Researcher: How does a nanobody grip a surface that mixes greasy helix and strand side chains with charged ones? The target is the ribosomal-processing cysteine protease Prp from Lentilactobacillus parabuchneri.

Target: MIQIQVNRTRKTTTIRLWGHSGLASYGHDIVCSAISIMMAQLRDYLSCAEAKDDGSEVSIVAKNLDTGDERLIEAFIGTALQVEAQYPKNVKVVIVHDG

Starting nanobody: QVQLVESGGGLVQAGGSLRLSCAASGNISGDWFVGWYRQTPGSQRELVATIFRLAGSSAGNTNYVDSVKGRFTISGDNAKNTVYLQMSSLKPEDTAVYYCNLRIFLRGSPSEDDYWGQGTQVTVSS

Predicted starting complex, target first:
């Protein structure tokens, strides 16, 4: 199961991705491929983001979000929730709002 | 606490229309995600349509499964805390119990709230 965790605070959004979908072998998993492209889009298009990949987890930390960044994060979250709704056995999305 | 009440189900002839409502009884002031699902006896619950809205936005981002695209429309009314599923060109295979699922993501809260309604029956006769 692919795990996507989105931690939202007032100034920072952190997106963490780990696990495997279990749909197909590596390279043939359409869910894994879709989520990887969604992560790459955030990494490459957010104005102020730090990304890490330690081999087991990919994380993106976005700070100082402008209006364009907020729209990208909205699209990511909405798309991730739709993928979870279609593939509930393969993807889990957790959204946490820290005060 | 939030309670969800689905309504608007019933018996309709093929080609007809129904509008389902999913009304929330509590405050839903955060970001929210609503999914409509349907289930026939002996089958798993299947997704039908979704709407996602950030707090303060008047419009939601919608998505549909292929079998209902062009026939069903999901929409929200924030003033009434209600999400609708407009169903048109109904077919006998649309016969099911329809459920709404609401996920609320409140700022200032470390937890996500997840709610299901009890369902409303839709029966489409041929």
């Amino acid at each position: 199961m692919i795990q996507i965790q989105v931690n939202r605070t007032r100034k920072t959004t952190t997106i963490r991705l780990w696990g495997h979908s279990g749909l197909a072998s590596y390279g043939h998993d359409i869910v894994c491929s879709a989520i990887s492209i969604m992560m790459a889009q955030l990494r490459d298009y957010l104005s102020c983001a730090e990304a890490k990949d330690d081999g087991s987890e990919v994380s993106i930390v976005a700070k100082n979000l402008d209006t364009g960044d907020e729209r990208l994060i909205e699209a990511f979250i909405g798309t991730a929730l739709q993928v979870e709704a279609q593939y509930p056995k393969n993807v889990k999305v957790v959204i946490v709002h820290d005060g | 606490q939030v309670q969800l009440v689905e309504s608007g189900g019933g018996l309709v002839q093929a080609g007809g229309s129904l509008r389902l409502s999913c009304a929330a009884s509590g405050n839903i002031s955060g970001d929210w995600f609503v999914g409509w699902y349907r289930q026939t006896p002996g089958s798993q619950r299947e997704l039908v349509a979704t709407i996602f809205r950030l707090a303060g936005s008047s419009a939601g981002n919608t998505n549909y499964v292929d079998s209902v695209k062009g026939r069903f429309t999901i929409s929200g009314d924030n003033a009434k805390n209600t999400v609708y599923l407009q169903m048109s060109s109904l077919k006998p295979e649309d016969t099911a119990v329809y459920y709404c699922n609401l996920r609320i993501f409140l700022r200032g809260s470390p937890s996500e709230d997840d709610y299901w309604g009890q369902g409303t029956q839709v029966t489409v006769s041929s």

Modeller: It has to cover the target's I77, L81 and I95 while accommodating charged neighbours such as R8, E74, E84 and K92. Numbering is sequential along each chain, not by an antibody scheme. All structures here, and all verdicts on whether binding rises, falls or holds, are computed rather than measured.

Researcher: The first trial is L106W+G108R in the binder's CDR3. Both original residues only graze the target's H97.

Modeller: Predicted binding is essentially unchanged. W106 makes a backbone hydrogen bond to H97 and R108 stays peripheral, so the added bulk seems to buy little. The start remains the running best.

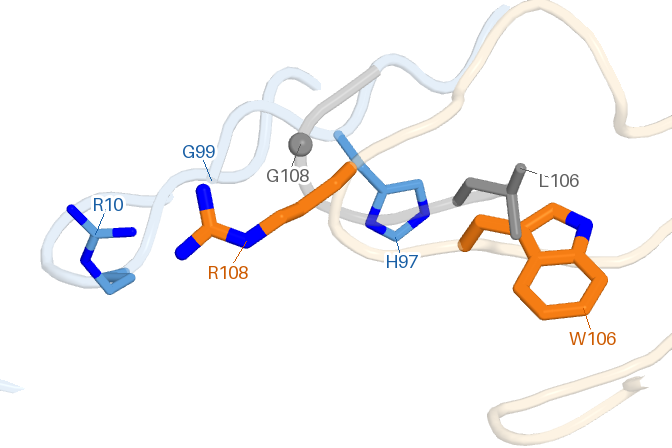
L106W+G108R near target R10, H97 and G99, with old side chains gray, new ones orange and target residues blue. Only one of the repeated predictions is pictured each time, with dashes for its possible hydrogen bonds; the text counts only contacts that most of the models share.

Researcher: What about L106V+R107A? Binder L106 brushes target H97, and R107 rests against it.

Modeller: The pair is predicted to be harmless, without benefit, and is not kept. Both smaller residues only skim the target, suggesting that neither original side chain is an anchor.

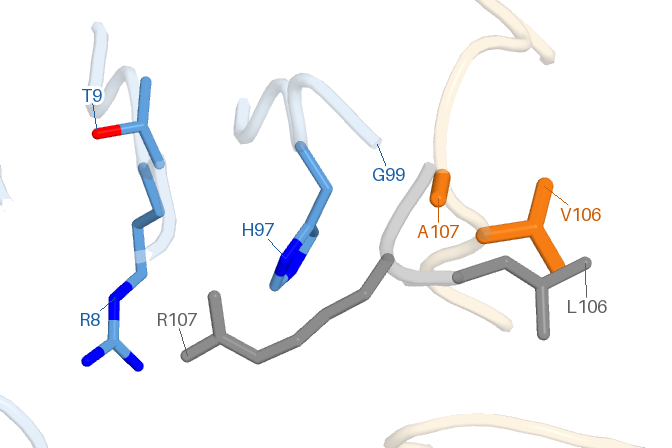
L106V+R107A near target R8, H97 and G99.

Researcher: In CDR2, F52 lies against the target's helix at I77, G78 and L81. What does F52L do?

Modeller: It is predicted to boost binding greatly and becomes the running best. L52 keeps I77 and L81 but leaves G78, and binder L54 gains target R8. Leucine probably fits this helix face better than a broad, rigid ring.

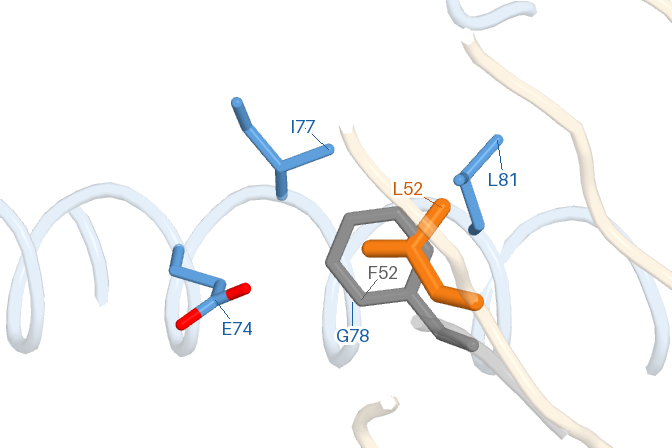
F52L beside target I77, G78 and L81.

Researcher: And F105L in CDR3? That phenylalanine contacts target L81 and I95.

Modeller: Predicted binding is sharply reduced, so F105 stays. No reliable bound arrangement emerges. Leucine may be too small to bridge the helix and strand.

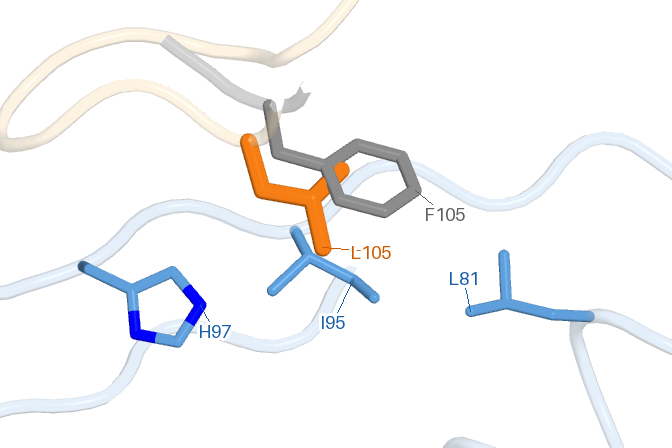
F105L beside target L81, I95 and H97.

Researcher: D31 in CDR1 forms a salt bridge with target R8 and touches H97. How does D31T fare?

Modeller: It is predicted to be very harmful and is dropped. T31 hydrogen-bonds to H97, but the salt bridge goes, as do binder L54's contact with R8 and binder S57's hydrogen bond to E74. The negative charge probably helps seat both loops.

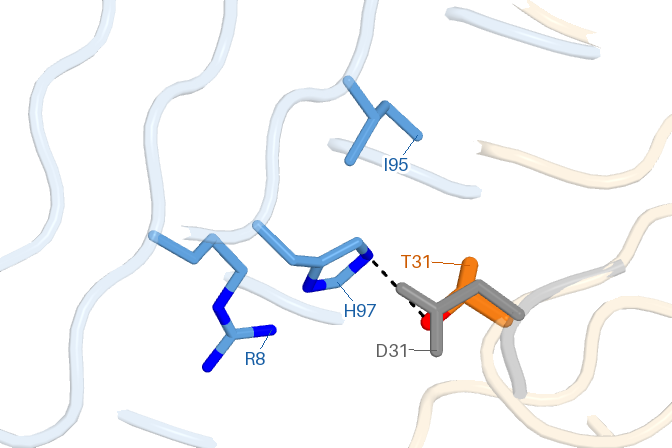
D31T near target R8, I95 and H97.

Researcher: E112Y replaces another salt bridge, between CDR3 and target K92.

Modeller: Predicted binding holds about level, and E112 stays. Y112 lies against K92 and V94, and binder F105 also reaches V94. Nonpolar contact may offset the lost charge pair.

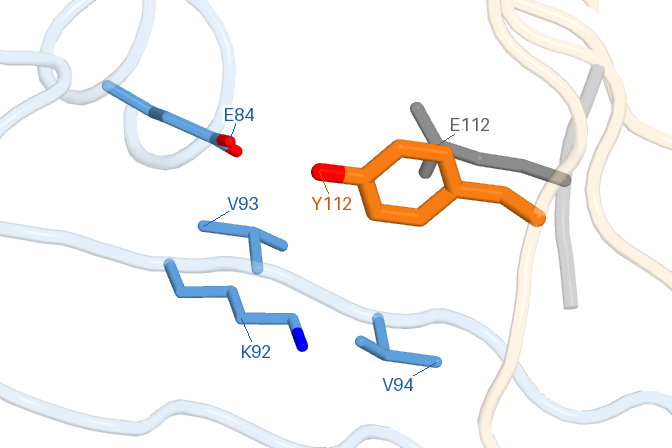
E112Y near target K92 and V94.

Researcher: A55 in CDR2 scarcely reaches target R8. What comes of A55I?

Modeller: This replacement is predicted to be helpful and joins F52L in the running best. I55 meets target H97 and makes a backbone hydrogen bond to R8. The larger side chain plausibly fills spare room and steadies the loop.

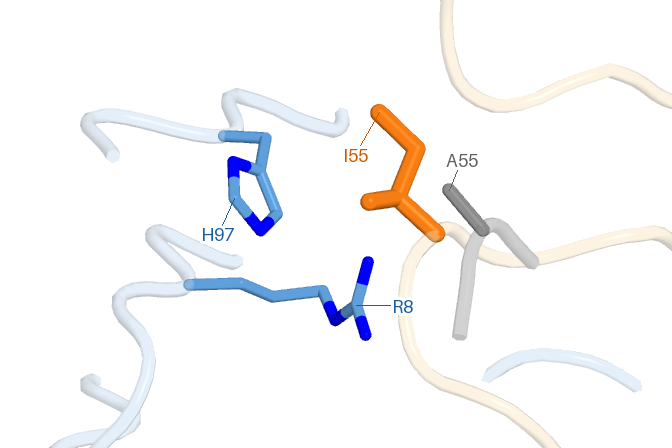
A55I beside target R8 and H97.

Researcher: Binder L52 touches target I77 and L81. What about L52V?

Modeller: It is predicted to diminish binding, so leucine stays. V52 retains only L81, and binder I55 loses its hydrogen bond to R8. Valine seems too short to span the patch.

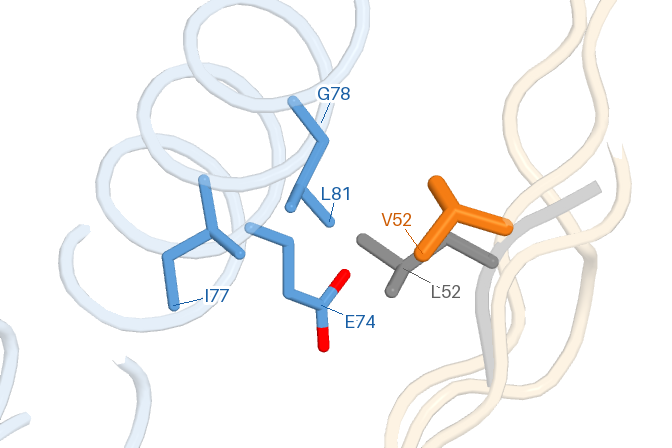
L52V near target I77, G78 and L81.

Researcher: S109 in CDR3 lightly brushes target I95 and V96. And S109T?

Modeller: Predicted binding is about the same, and the running best stands. Threonine makes the same faint contacts, so its extra methyl apparently fits without contributing.

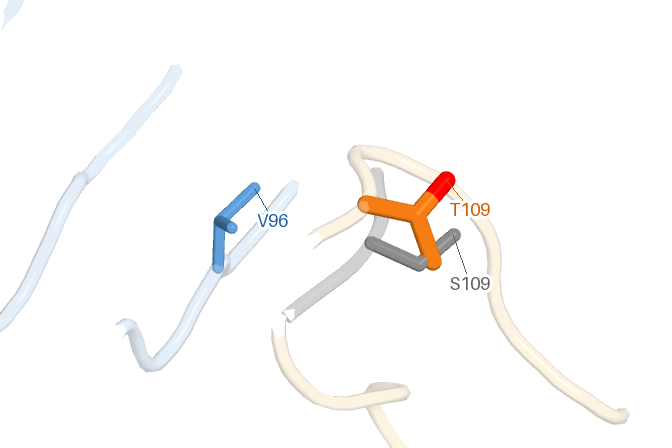
S109T beside target V96.

Researcher: Consider F105Q+G108L. Binder F105 covers target L81 and I95, while G108 now shares a backbone hydrogen bond with H97.

Modeller: The pair is predicted to diminish binding severely and is discarded. It yields no dependable docked structure. Polar glutamine on a greasy patch is a likely cause, given F105L, but G108L could contribute.

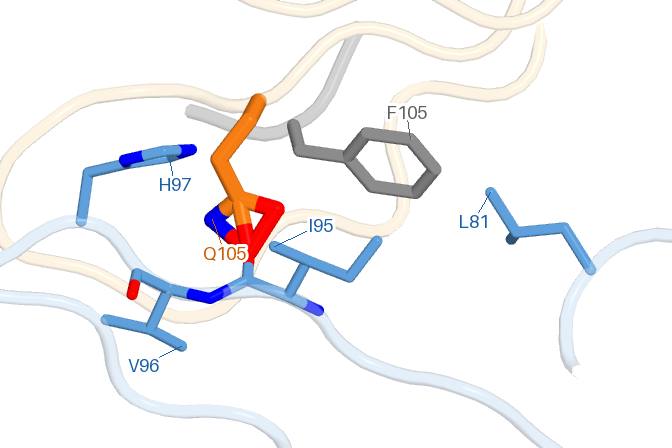
F105Q near target L81, I95 and H97.

Researcher: What about L54M+F105W? Binder L54 touches target R8, E74 and I77, and F105 still sits on L81 and I95.

Modeller: Predicted binding is reduced, so neither is kept. Both new residues retain those partners, but binder I55 loses R8 and H97, and binder T50 loses its hydrogen bond to Q82. The altered shapes may shift CDR2, though neither replacement can be singled out.

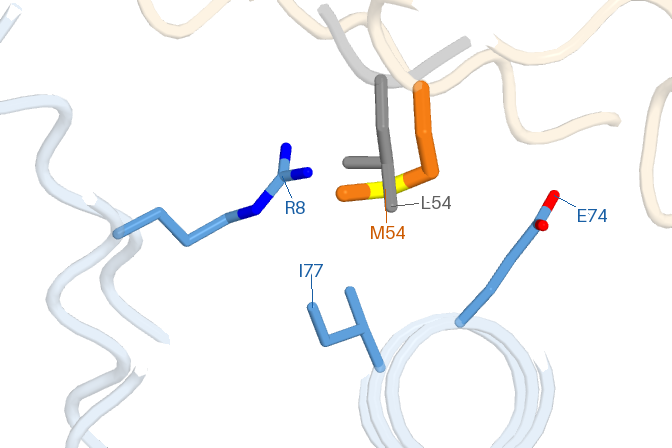
L54M beside target R8, E74 and I77.

Researcher: L52F restores the original ring where leucine contacts target I77 and L81, now with I55 present.

Modeller: It is predicted to be strongly harmful, and L52 remains. The ring regains G78, but binder L54 loses R8 and I77, and I55 loses its hydrogen bond to R8. Phenylalanine probably pushes its loop neighbours out of place.

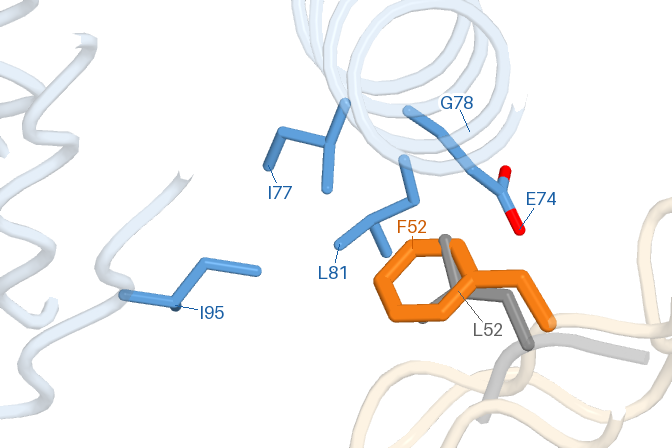
L52F near target I77, G78 and L81.

Researcher: How about S109K, where the binder's serine just skims target I95 and V96?

Modeller: Predicted binding is greatly reduced, and it is set aside. K109 only brushes V96, while binder I55 loses R8 and H97, and the bridge from E112 to target K92 disappears. Length or positive charge may disturb the pose, but lysine's own contacts don't explain so large an effect.

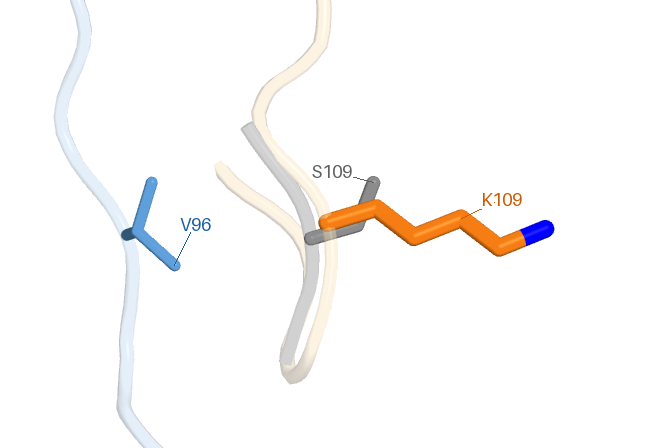
S109K beside target V96.

Researcher: In S57Y+G108T, CDR2's S57 hydrogen-bonds to target E74, and G108 pairs with the backbone of H97.

Modeller: Together they are predicted to be harmful and are not adopted. Y57 spreads over target L65, E70, I73 and E74, but T108 makes no lasting contact, and binder L52 loses L81. The new surface apparently fails to repay the lost interactions, and either replacement could be responsible.

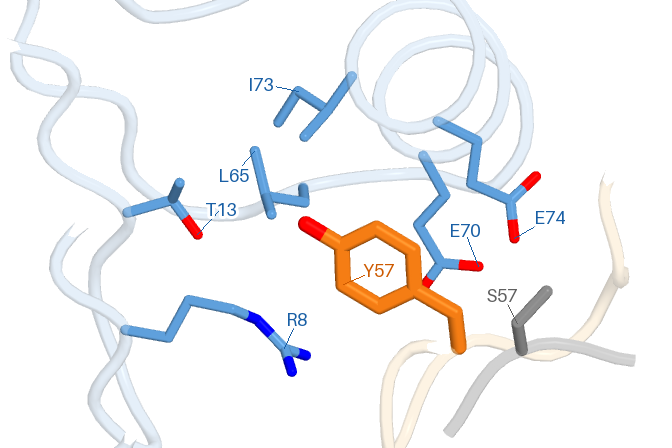
S57Y near target L65, E70, I73 and E74.

Researcher: What of G108N+S109T? Binder G108 has that backbone bond to target H97, and S109 grazes I95 and V96.

Modeller: Predicted binding is improved, and both enter the running best. N108 keeps the H97 pairing, and both it and binder R107 hydrogen-bond to the backbone of target G99. Since S109T alone made little difference, asparagine probably drives the gain by securing the strand's end.

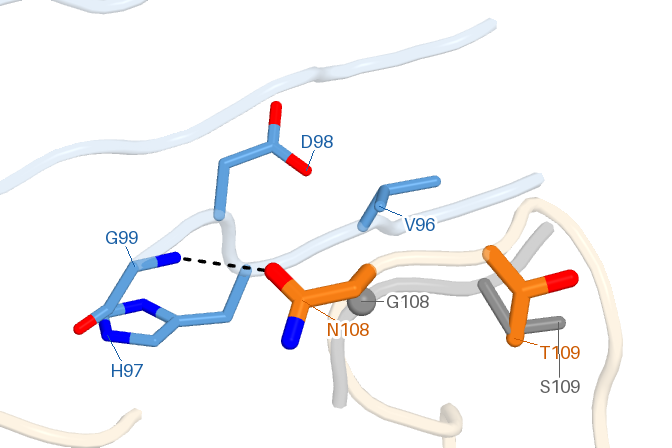
G108N+S109T near target V96, H97 and G99.

Researcher: D113 in CDR3 has no stable contact with the target. What does D113E do?

Modeller: It is predicted to be harmless but no better, so D113 stays. Glutamate keeps the charge and likewise finds no partner.

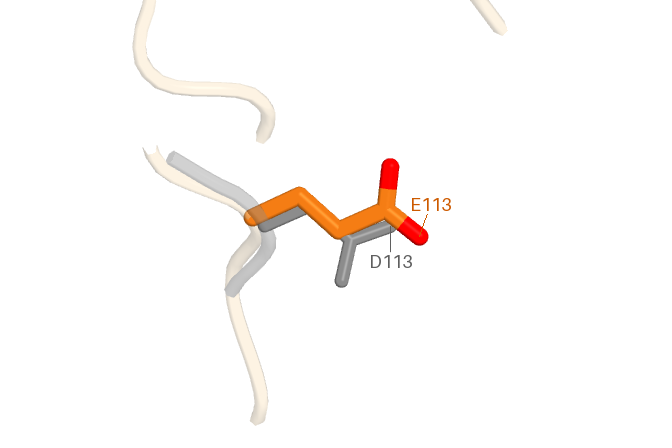
D113E, with no target residue close enough to be drawn.

Researcher: And S29D in CDR1, where serine also has no persistent target contact?

Modeller: Predicted binding is practically unchanged, and it is not carried forward. D29 engages nothing either, so its charge is presumably too remote to matter.

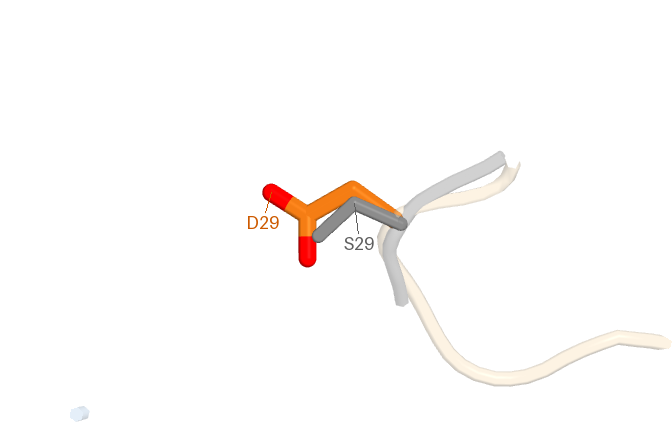
S29D, with no target residue near enough to be shown.

Researcher: Which design is best overall?

Modeller: The one carrying F52L+A55I+G108N+S109T. Its predicted binding is greatly improved over the start, with moderate confidence in the modelled interface.

Final sequence: QVQLVESGGGLVQAGGSLRLSCAASGNISGDWFVGWYRQTPGSQRELVATILRLIGSSAGNTNYVDSVKGRFTISGDNAKNTVYLQMSSLKPEDTAVYYCNLRIFLRNTPSEDDYWGQGTQVTVSS

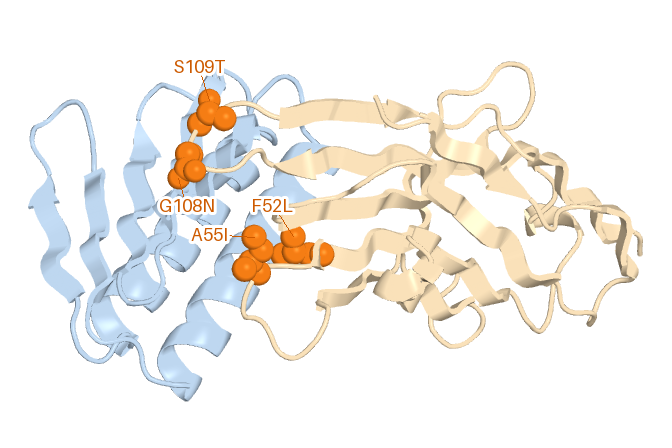
The whole final complex, with target pale blue, binder pale orange and side chains differing from the start as orange spheres.

Researcher: So what does this target want from a binder?

Modeller: The predictions favor carefully sized hydrophobic residues: leucine at binder position 52 against target I77 and L81, phenylalanine at 105 across L81 and I95, and isoleucine at 55 against H97. Around these they favor aspartate at 31 for target R8 and, probably, asparagine at 108 beside H97 and G99. Binder F33, T50, L54, S57 and R103 also contact the target, but none was changed alone.

They disfavor phenylalanine or valine at 52, leucine at 105, threonine at 31 and lysine at 109, where serine or threonine fits. The salt bridge from 112 appears replaceable, and the changes tried at 29, 106, 107 and 113 offer little.